Nanobody design review: DUF2922 domain-containing protein from Eubacteriales

Target sequence: MMKRLQMKFKCEDGKAYNMSLQNPKDGILAKDVKDAFNTILEKKLIVNKDGSEVNALEGAKIITTTTEVLF

Starting nanobody, numbered sequentially along the chain: DVQLVESGGGSVQAGGSLRLSCAASGRTSSILVMAWFRQAPGKEREFVVAIILFLDFKSYADSVKGRFTISVDNAKDTVYLQMNSLKPEDTAVYYCAALVRRRGRSRLDEYWGLGTQVTVSS

Predicted complex (target, then binder):
């Protein structure tokens, strides 16, 4: 079972920017993700990793991939 | 009611390295974000690096990217800033900051250390 945290950001140019983090910890709370990123972005404590200015976190989801080997 | 204590500052020649520490105490399990800022004489405080602890998500200012590395020792509630290839323009007081979970629906609380001096001579 593989998990990743996918986050959707809105940039200053109006485009969407998606970021994925592999193997997030279990028990991540939506409130904590929202509060951490919103506070960091509001206080301008973060610089975009790839050159685009990030304005807001618009969404986050946990994607779980399960592989079942039949033989 | 989080306390932050920085250490590891000092004087070094250009090209040298220093490692800063920020030890947290108090409600450390409620810390969501740790960050380093710096302030040079006559300049505004500027962002250096932040880490969202529960995601191991790190963001560096462009001016330090590739030279500075943040790391965490969760067992000691301590974050480290490894500063390599130091330049005179890195001279500043370095501050540790923490953003801490509040009860209820309120925003995160912000806590700061007293700072540690880093001086890089040419």
């Amino acid at each position: 079972m593989m998990k990743r945290l996918q986050m959707k950001f809105k940039c200053e140019d109006g485009k969407a920017y998606n970021m994925s983090l592999q193997n997030p910890k279990d028990g991540i709370l939506a409130k904590d993700v929202k509060d951490a990123f919103n506070t960091i972005l509001e206080k301008k404590l973060i610089v975009n990793k790839d050159g685009s200015e990030v304005n807001a976190l618009e969404g986050a989801k946990i994607i779980t991939t399960t592989t079942e080997v039949l033989f | 009611d989080v306390q932050l204590v920085e250490s590891g500052g000092g004087s070094v020649q250009a090209g040298g390295s220093l490692r800063l520490s920020c030890a947290a105490s108090g409600r450390t399990s409620s810390i969501l974000v740790m960050a380093w800022f710096r302030q040079a004489p006559g300049k505004e405080r500027e962002f250096v690096v932040a880490i969202i602890l529960f995601l191991d998500f790190k963001s560096y200012a462009d001016s330090v990217k590739g030279r500075f590395t943040i790391s965490v020792d969760n067992a000691k509630d301590t974050v480290y800033l490894q500063m390599n290839s130091l330049k005179p323009e890195d001279t500043a007081v370095y501050y540790c900051a923490a953003l801490v979970r509040r009860r209820g629906r309120s925003r995160l609380d912000e806590y700061w250390g007293l700072g540690t001096q880093v001086t890089v001579s040419s």

Every structure and binding outcome here is computed rather than measured.

Trial 1. S59A replaces the binder's CDR2 serine, which lies against target Ile46 and hydrogen-bonds to the Val47 backbone. Swap in alanine and the nanobody ends up a far stronger predicted binder. Ala59 only grazes target Ile40 and Leu45, but the pose shifts: binder Phe37 and Phe47 meet target Lys43, which loses its salt bridge to binder Glu110. The gain may come from this reseating. This design becomes the incumbent.

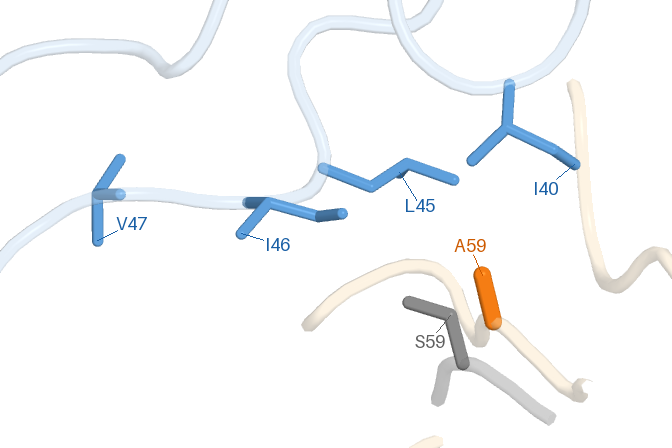
S59A beside target Ile40, Leu45, Ile46 and Val47, with the old side chain gray, the new one orange and target residues blue. In every panel, a dashed line is a polar contact in that particular model; some don't hold up in repeat predictions, and the text doesn't count them.

Trial 2. L99W enlarges a CDR3 leucine that rests on target Thr39. Under this substitution, the interface is predicted to become stronger. Trp99 keeps that contact, and binder Ala50 and Phe57 now reach target Ile40. The broad ring probably covers the target helix more fully. L99W is carried forward.

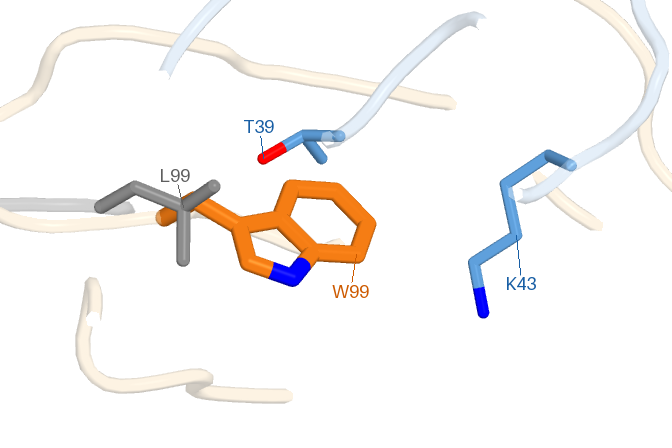
L99W with target Thr39 and Lys43.

Trial 3. R105Y changes a CDR3 arginine that has no consistent contact with the target. When it is introduced, the modelled complex is about as tight as the incumbent's. Tyr105 lies against target Lys31, apparently adding little, and is not kept.

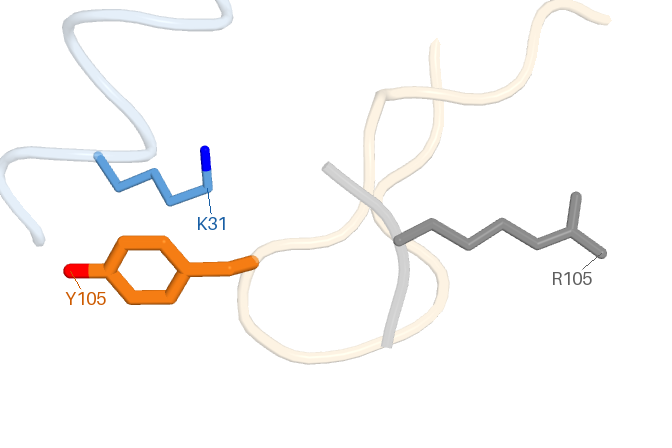
R105Y near target Lys31, with the old binder superimposed on the new pose.

Trial 4. I52S replaces a CDR2 isoleucine seated against target Ala36, Phe37 and Ile40. With serine swapped in, predicted binding ends up far weaker. No reliable pose emerges, so new contacts cannot be assigned. A small polar side chain presumably leaves this hydrophobic helix face poorly covered. Ile52 stays.

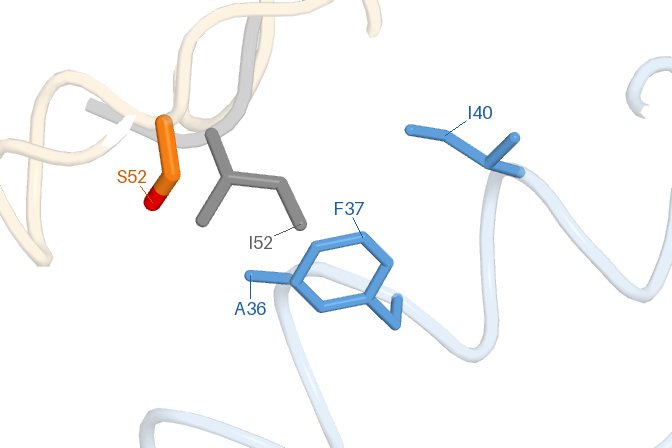
I52S with target Ala36, Phe37 and Ile40.

Trial 5. S106T adds a methyl group to a CDR3 serine that brushes target Lys31 and Asp35. Under S106T, the interface is expected to become neither stronger nor weaker. Thr106 just grazes target Asp35, which suggests a peripheral position. The incumbent stands.

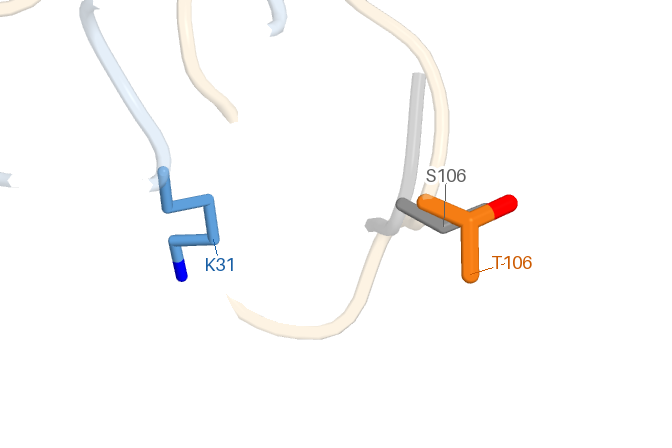
S106T near target Lys31.

Trial 6. L32M+V33I alters CDR1, where binder Leu32 touches target Asp32 and binder Val33 touches target Ala36. When the pair is introduced, the predicted complex is essentially no different in strength. Met32 keeps its partner, while Ile33 also reaches target Thr39 and Ile40. Binder Glu110 regains its salt bridge, but binder Ala50 and Phe57 leave target Ile40, so gains and losses may cancel. The pair is not kept.

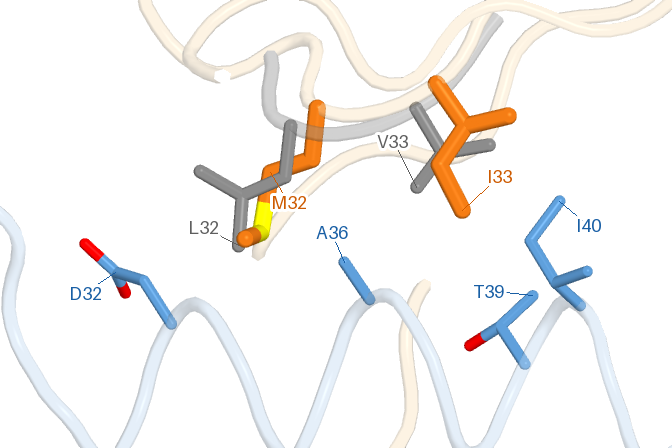
L32M+V33I with target Asp32, Ala36, Thr39 and Ile40.

Trial 7. L32N puts an amide in place of the CDR1 leucine lying against target Asp32. Swap it in and the nanobody ends up a weaker predicted binder. Asn32 scarcely reaches the aspartate, and binder Arg101 loses contact with target Lys31. Nonpolar bulk seems useful here even beside a charged partner. The incumbent is unchanged.

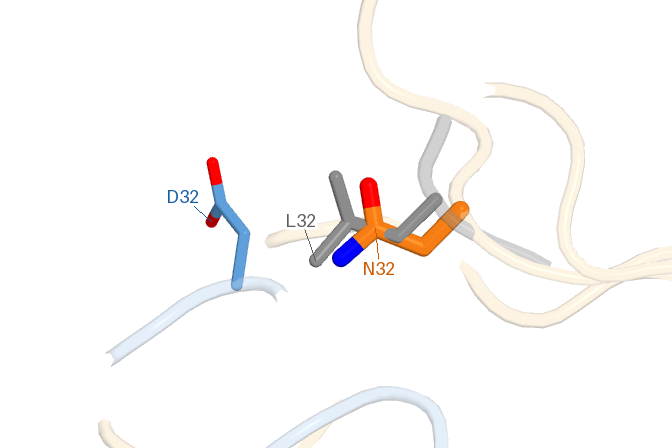
L32N beside target Asp32.

Trial 8. L55W enlarges the CDR2 leucine nestled among target Leu5, Leu21 and Phe37. Under L55W, the computed interface becomes far weaker. The binder cannot be placed with confidence, plausibly because an indole is too large for this hydrophobic recess between strands and helix. Leu55 stays.

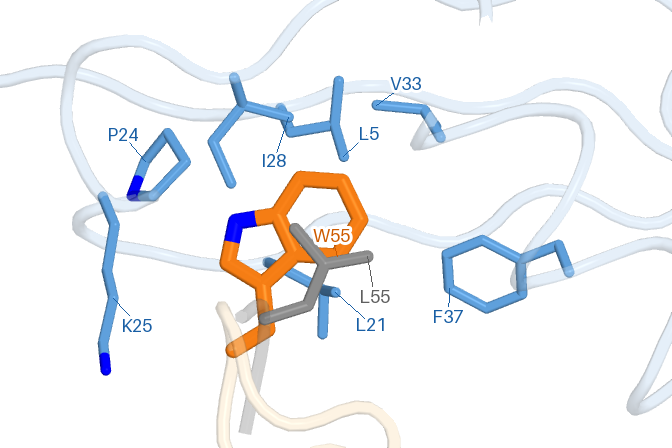
L55W amid target residues including Leu5, Leu21, Ile28 and Phe37.

Trial 9. R101K changes a CDR3 arginine that forms salt bridges with target Asp32 and Asp35 while lying against the like-charged Lys31. When lysine is introduced, the modelled complex is about as tight as before. Lys101 retains only the bridge to target Asp32, so one well-placed ion pair may suffice. The incumbent keeps arginine.

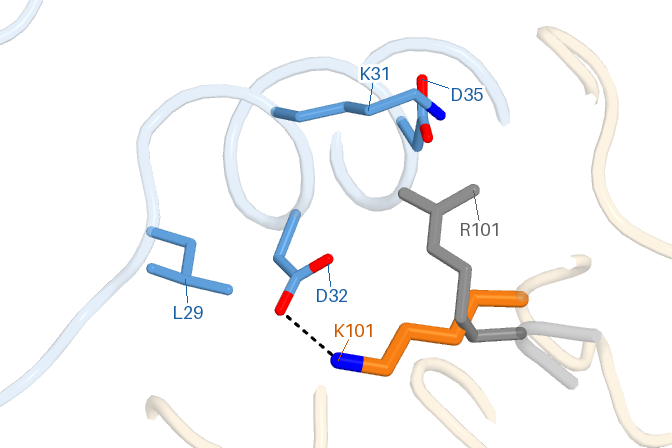
R101K with target Leu29, Lys31, Asp32 and Asp35.

Trial 10. I52L moves a branch in the CDR2 side chain that contacts target Ala36, Phe37 and Ile40. Swap in leucine and predicted binding ends up far weaker. Leu52 touches the same three residues, but its neighbors rearrange: binder Leu53 gains a backbone hydrogen bond to target Lys25, while binder Ala50 and Phe57 lose target Ile40 and Ile46, respectively. Isoleucine's shape may set how the whole loop sits, and it is retained.

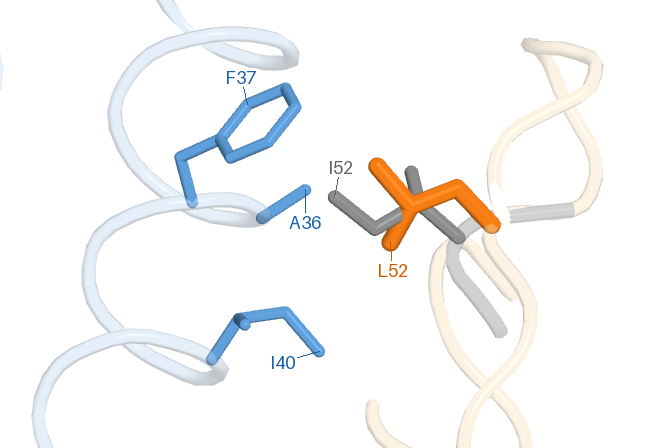
I52L against target Ala36, Phe37 and Ile40.

Trial 11. R101D reverses the charge of the binder arginine paired with target Asp32 and Asp35. Under this substitution, the interface is predicted to become far weaker. Asp101 forms a salt bridge with target Lys31 but sits close to both aspartates, whose repulsion likely outweighs it. The substitution is dropped.

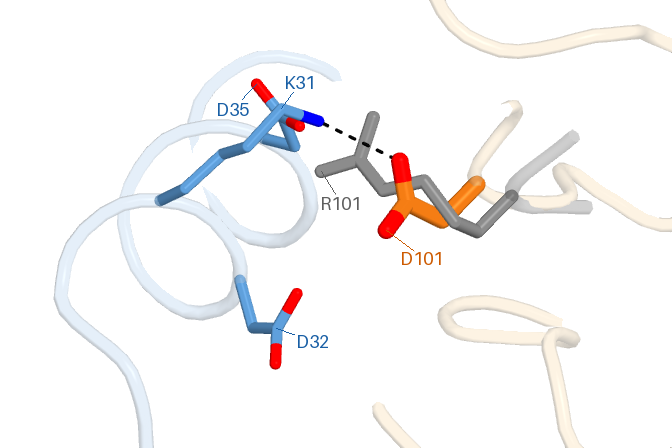
R101D with target Lys31, Asp32 and Asp35.

Trial 12. R101I puts a branched hydrocarbon in place of the same salt-bridging arginine. When it is introduced, the computed complex is much weaker. Ile101 only skims target Asp32. Losing the ion pairs appears costly even without added repulsion, and Arg101 stays.

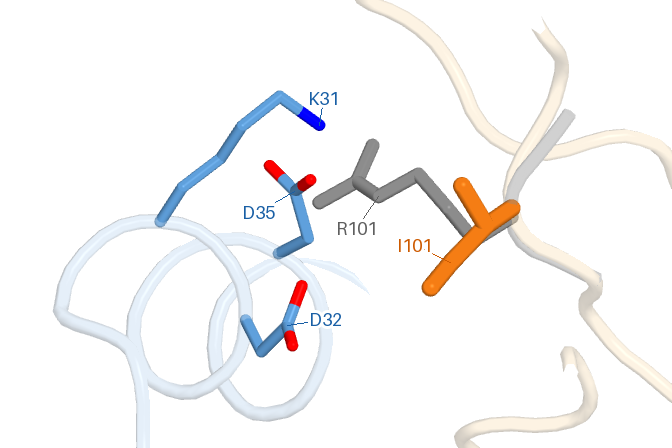
R101I with target Lys31, Asp32 and Asp35.

Trial 13. L55I exchanges the binder leucine touching target Leu5, Leu21 and Phe37 for its isomer. Swap it in and the nanobody ends up a weaker predicted binder. Ile55 has the same partners, so the contacts do not explain the drop, though a subtler mismatch in shape is possible. Leu55 is retained.

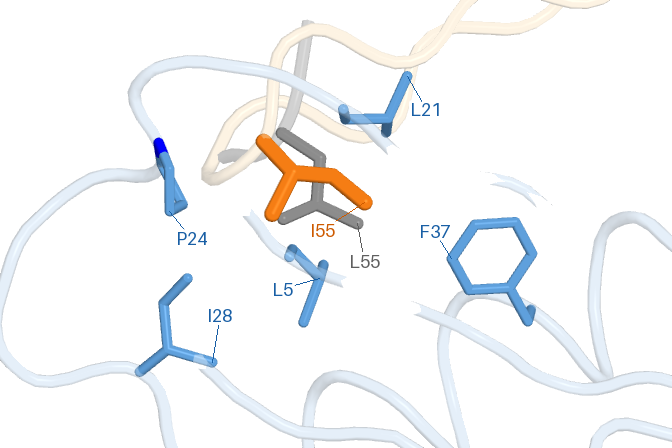
L55I among target Leu5, Leu21, Pro24, Ile28 and Phe37.

Trial 14. F54W expands the CDR2 ring that rests on target Ile28, Asp32, Val33 and Ala36. Under F54W, the modelled interface becomes far weaker. Trp54 loses target Ala36 and reaches target Lys25, adding a backbone-to-backbone hydrogen bond. The larger ring seems to be displaced toward the target's loop, at a cost the new bond does not repay. The incumbent stands.

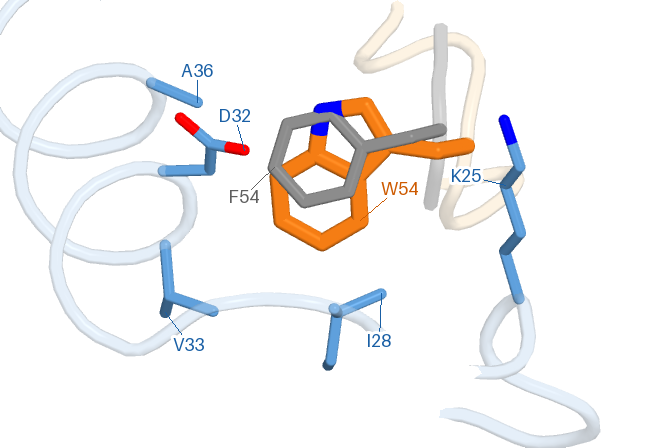
F54W with target Lys25, Ile28, Asp32, Val33 and Ala36.

Trial 15. F54L replaces that same ring, set against target Ile28 and the adjoining helix, with an aliphatic side chain. When it is introduced, the predicted complex is weaker. Leu54 holds on to target Ile28 alone and is probably too small to span the site. Phe54 stays.

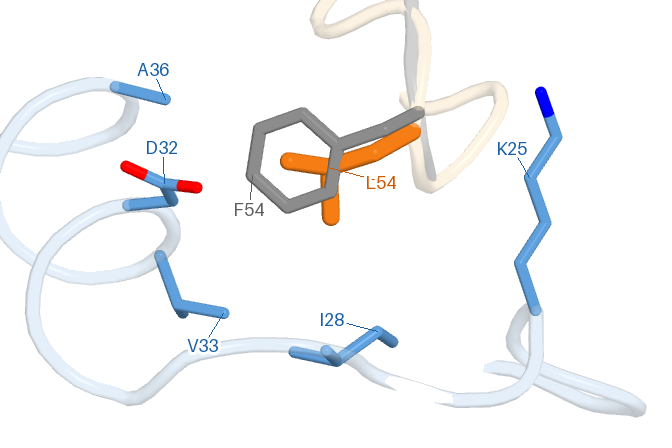
F54L with target Lys25, Ile28, Asp32, Val33 and Ala36.

Trial 16. R101H places an imidazole where the binder's arginine bridges target Asp32 and Asp35. With histidine swapped in, expected binding ends up far weaker. His101 makes only glancing contact with target Lys31 and Asp32, and binder Phe57 loses target Ile46. Shorter and mostly neutral, histidine likely lacks both the reach and the charge. It is not kept.

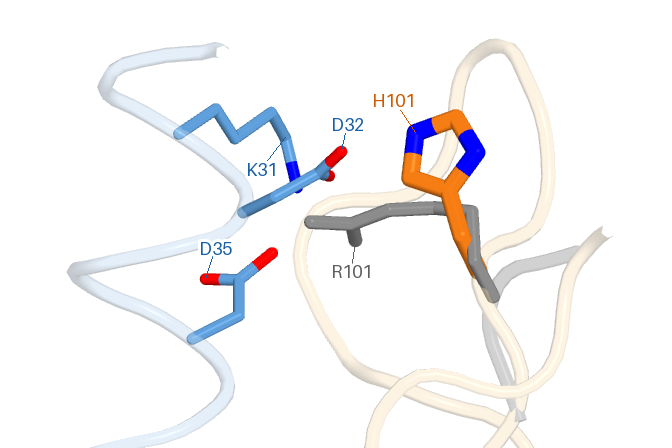
R101H with target Lys31, Asp32 and Asp35.

Trial 17. R101L substitutes leucine for the binder arginine that contacts target Lys31, Asp32 and Asp35. Under R101L, the interface is computed to become far weaker. Leu101 merely brushes those three residues, again suggesting that the site needs a positive charge. The incumbent is unchanged.

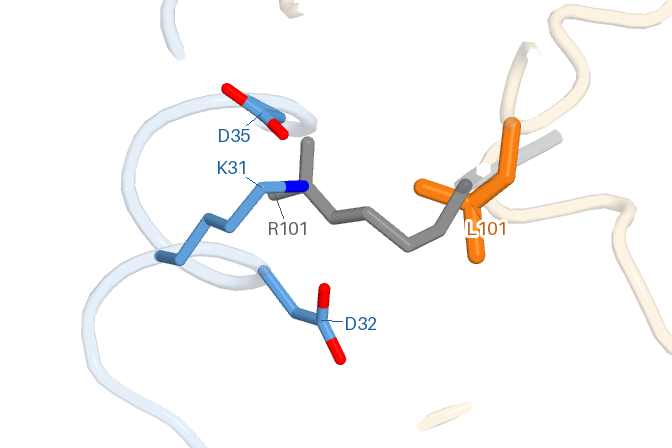
R101L with target Lys31, Asp32 and Asp35.

Trial 18. L32M+A59L changes the CDR1 leucine on target Asp32 and the CDR2 alanine, which has no stable target contact in the incumbent. When both are introduced, the predicted complex is tighter. Met32 keeps its partner, and Leu59 settles against target Leu45 and Ile46. Among other shifts, binder Arg107 gains a salt bridge with target Glu42 and binder Phe57 leaves target Ile46. Covering the hydrophobic loop is a plausible reason, but neither substitution is tested alone, so the credit belongs to the pair. Both are carried forward.

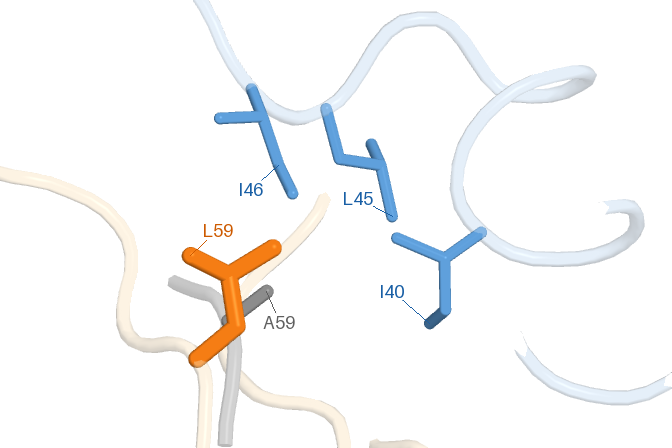
A59L with target Ile40, Leu45 and Ile46.

Trial 19. R105Y is applied to the new incumbent, whose Arg105 grazes target Lys31. Swap in tyrosine and the nanobody is predicted to bind much like the incumbent. Tyr105 also only brushes that lysine, as might be expected at the rim of an interface. Arg105 stays.

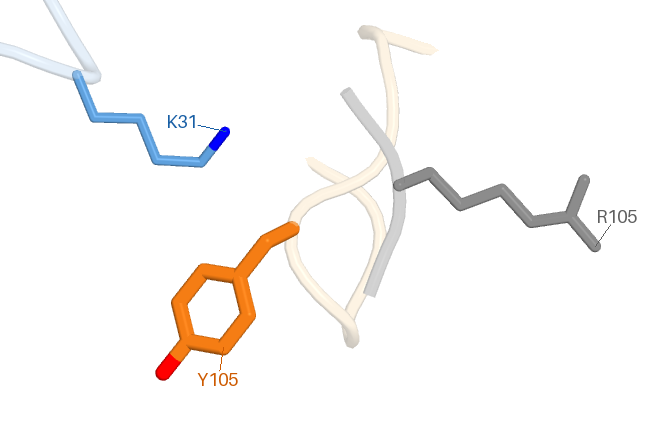
R105Y near target Lys31.

The best design comes from trial 18, carries L32M+S59L+L99W relative to the start, and is predicted to bind far more strongly than the starting nanobody, with a confidently modelled interface.

Final sequence: DVQLVESGGGSVQAGGSLRLSCAASGRTSSIMVMAWFRQAPGKEREFVVAIILFLDFKLYADSVKGRFTISVDNAKDTVYLQMNSLKPEDTAVYYCAAWVRRRGRSRLDEYWGLGTQVTVSS

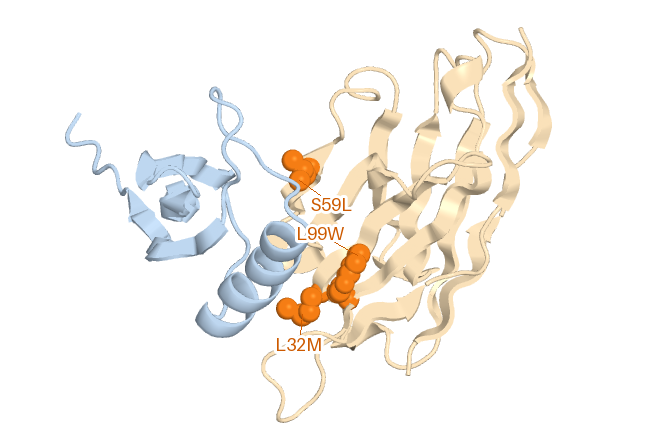
The whole final complex, with the target pale blue, the binder pale orange and side chains that differ from the start as orange spheres.

The predictions favor a closely fitted hydrophobic CDR2. Binder Ile52 sits on target Ala36, Phe37 and Ile40, binder Phe54 spans target Ile28 and the helix beside it, and binder Leu55 fills the recess at target Leu5, Leu21 and Phe37. Every replacement tried at these three positions weakens predicted binding, even an exchange of leucine and isoleucine, so shape appears to matter along with hydrophobicity. Binder Phe57 extends this patch to target Met19 but is never varied.

They also favor a long, positively charged side chain, arginine or lysine, at binder position 101, facing target Asp32 and Asp35. Around this core, the preferred binder residues are tryptophan at 99 over target Thr39, leucine or methionine at 32, and a nonpolar residue at 59, where leucine, tested together with Met32, covers target Leu45 and Ile46. The substitutions tried at binder positions 105 and 106 make little predicted difference. The choices to avoid in the binder are serine or leucine at 52, tryptophan at 54 or 55, and acidic, aliphatic or histidine side chains at 101, along with the less damaging asparagine at 32, leucine at 54 and isoleucine at 55.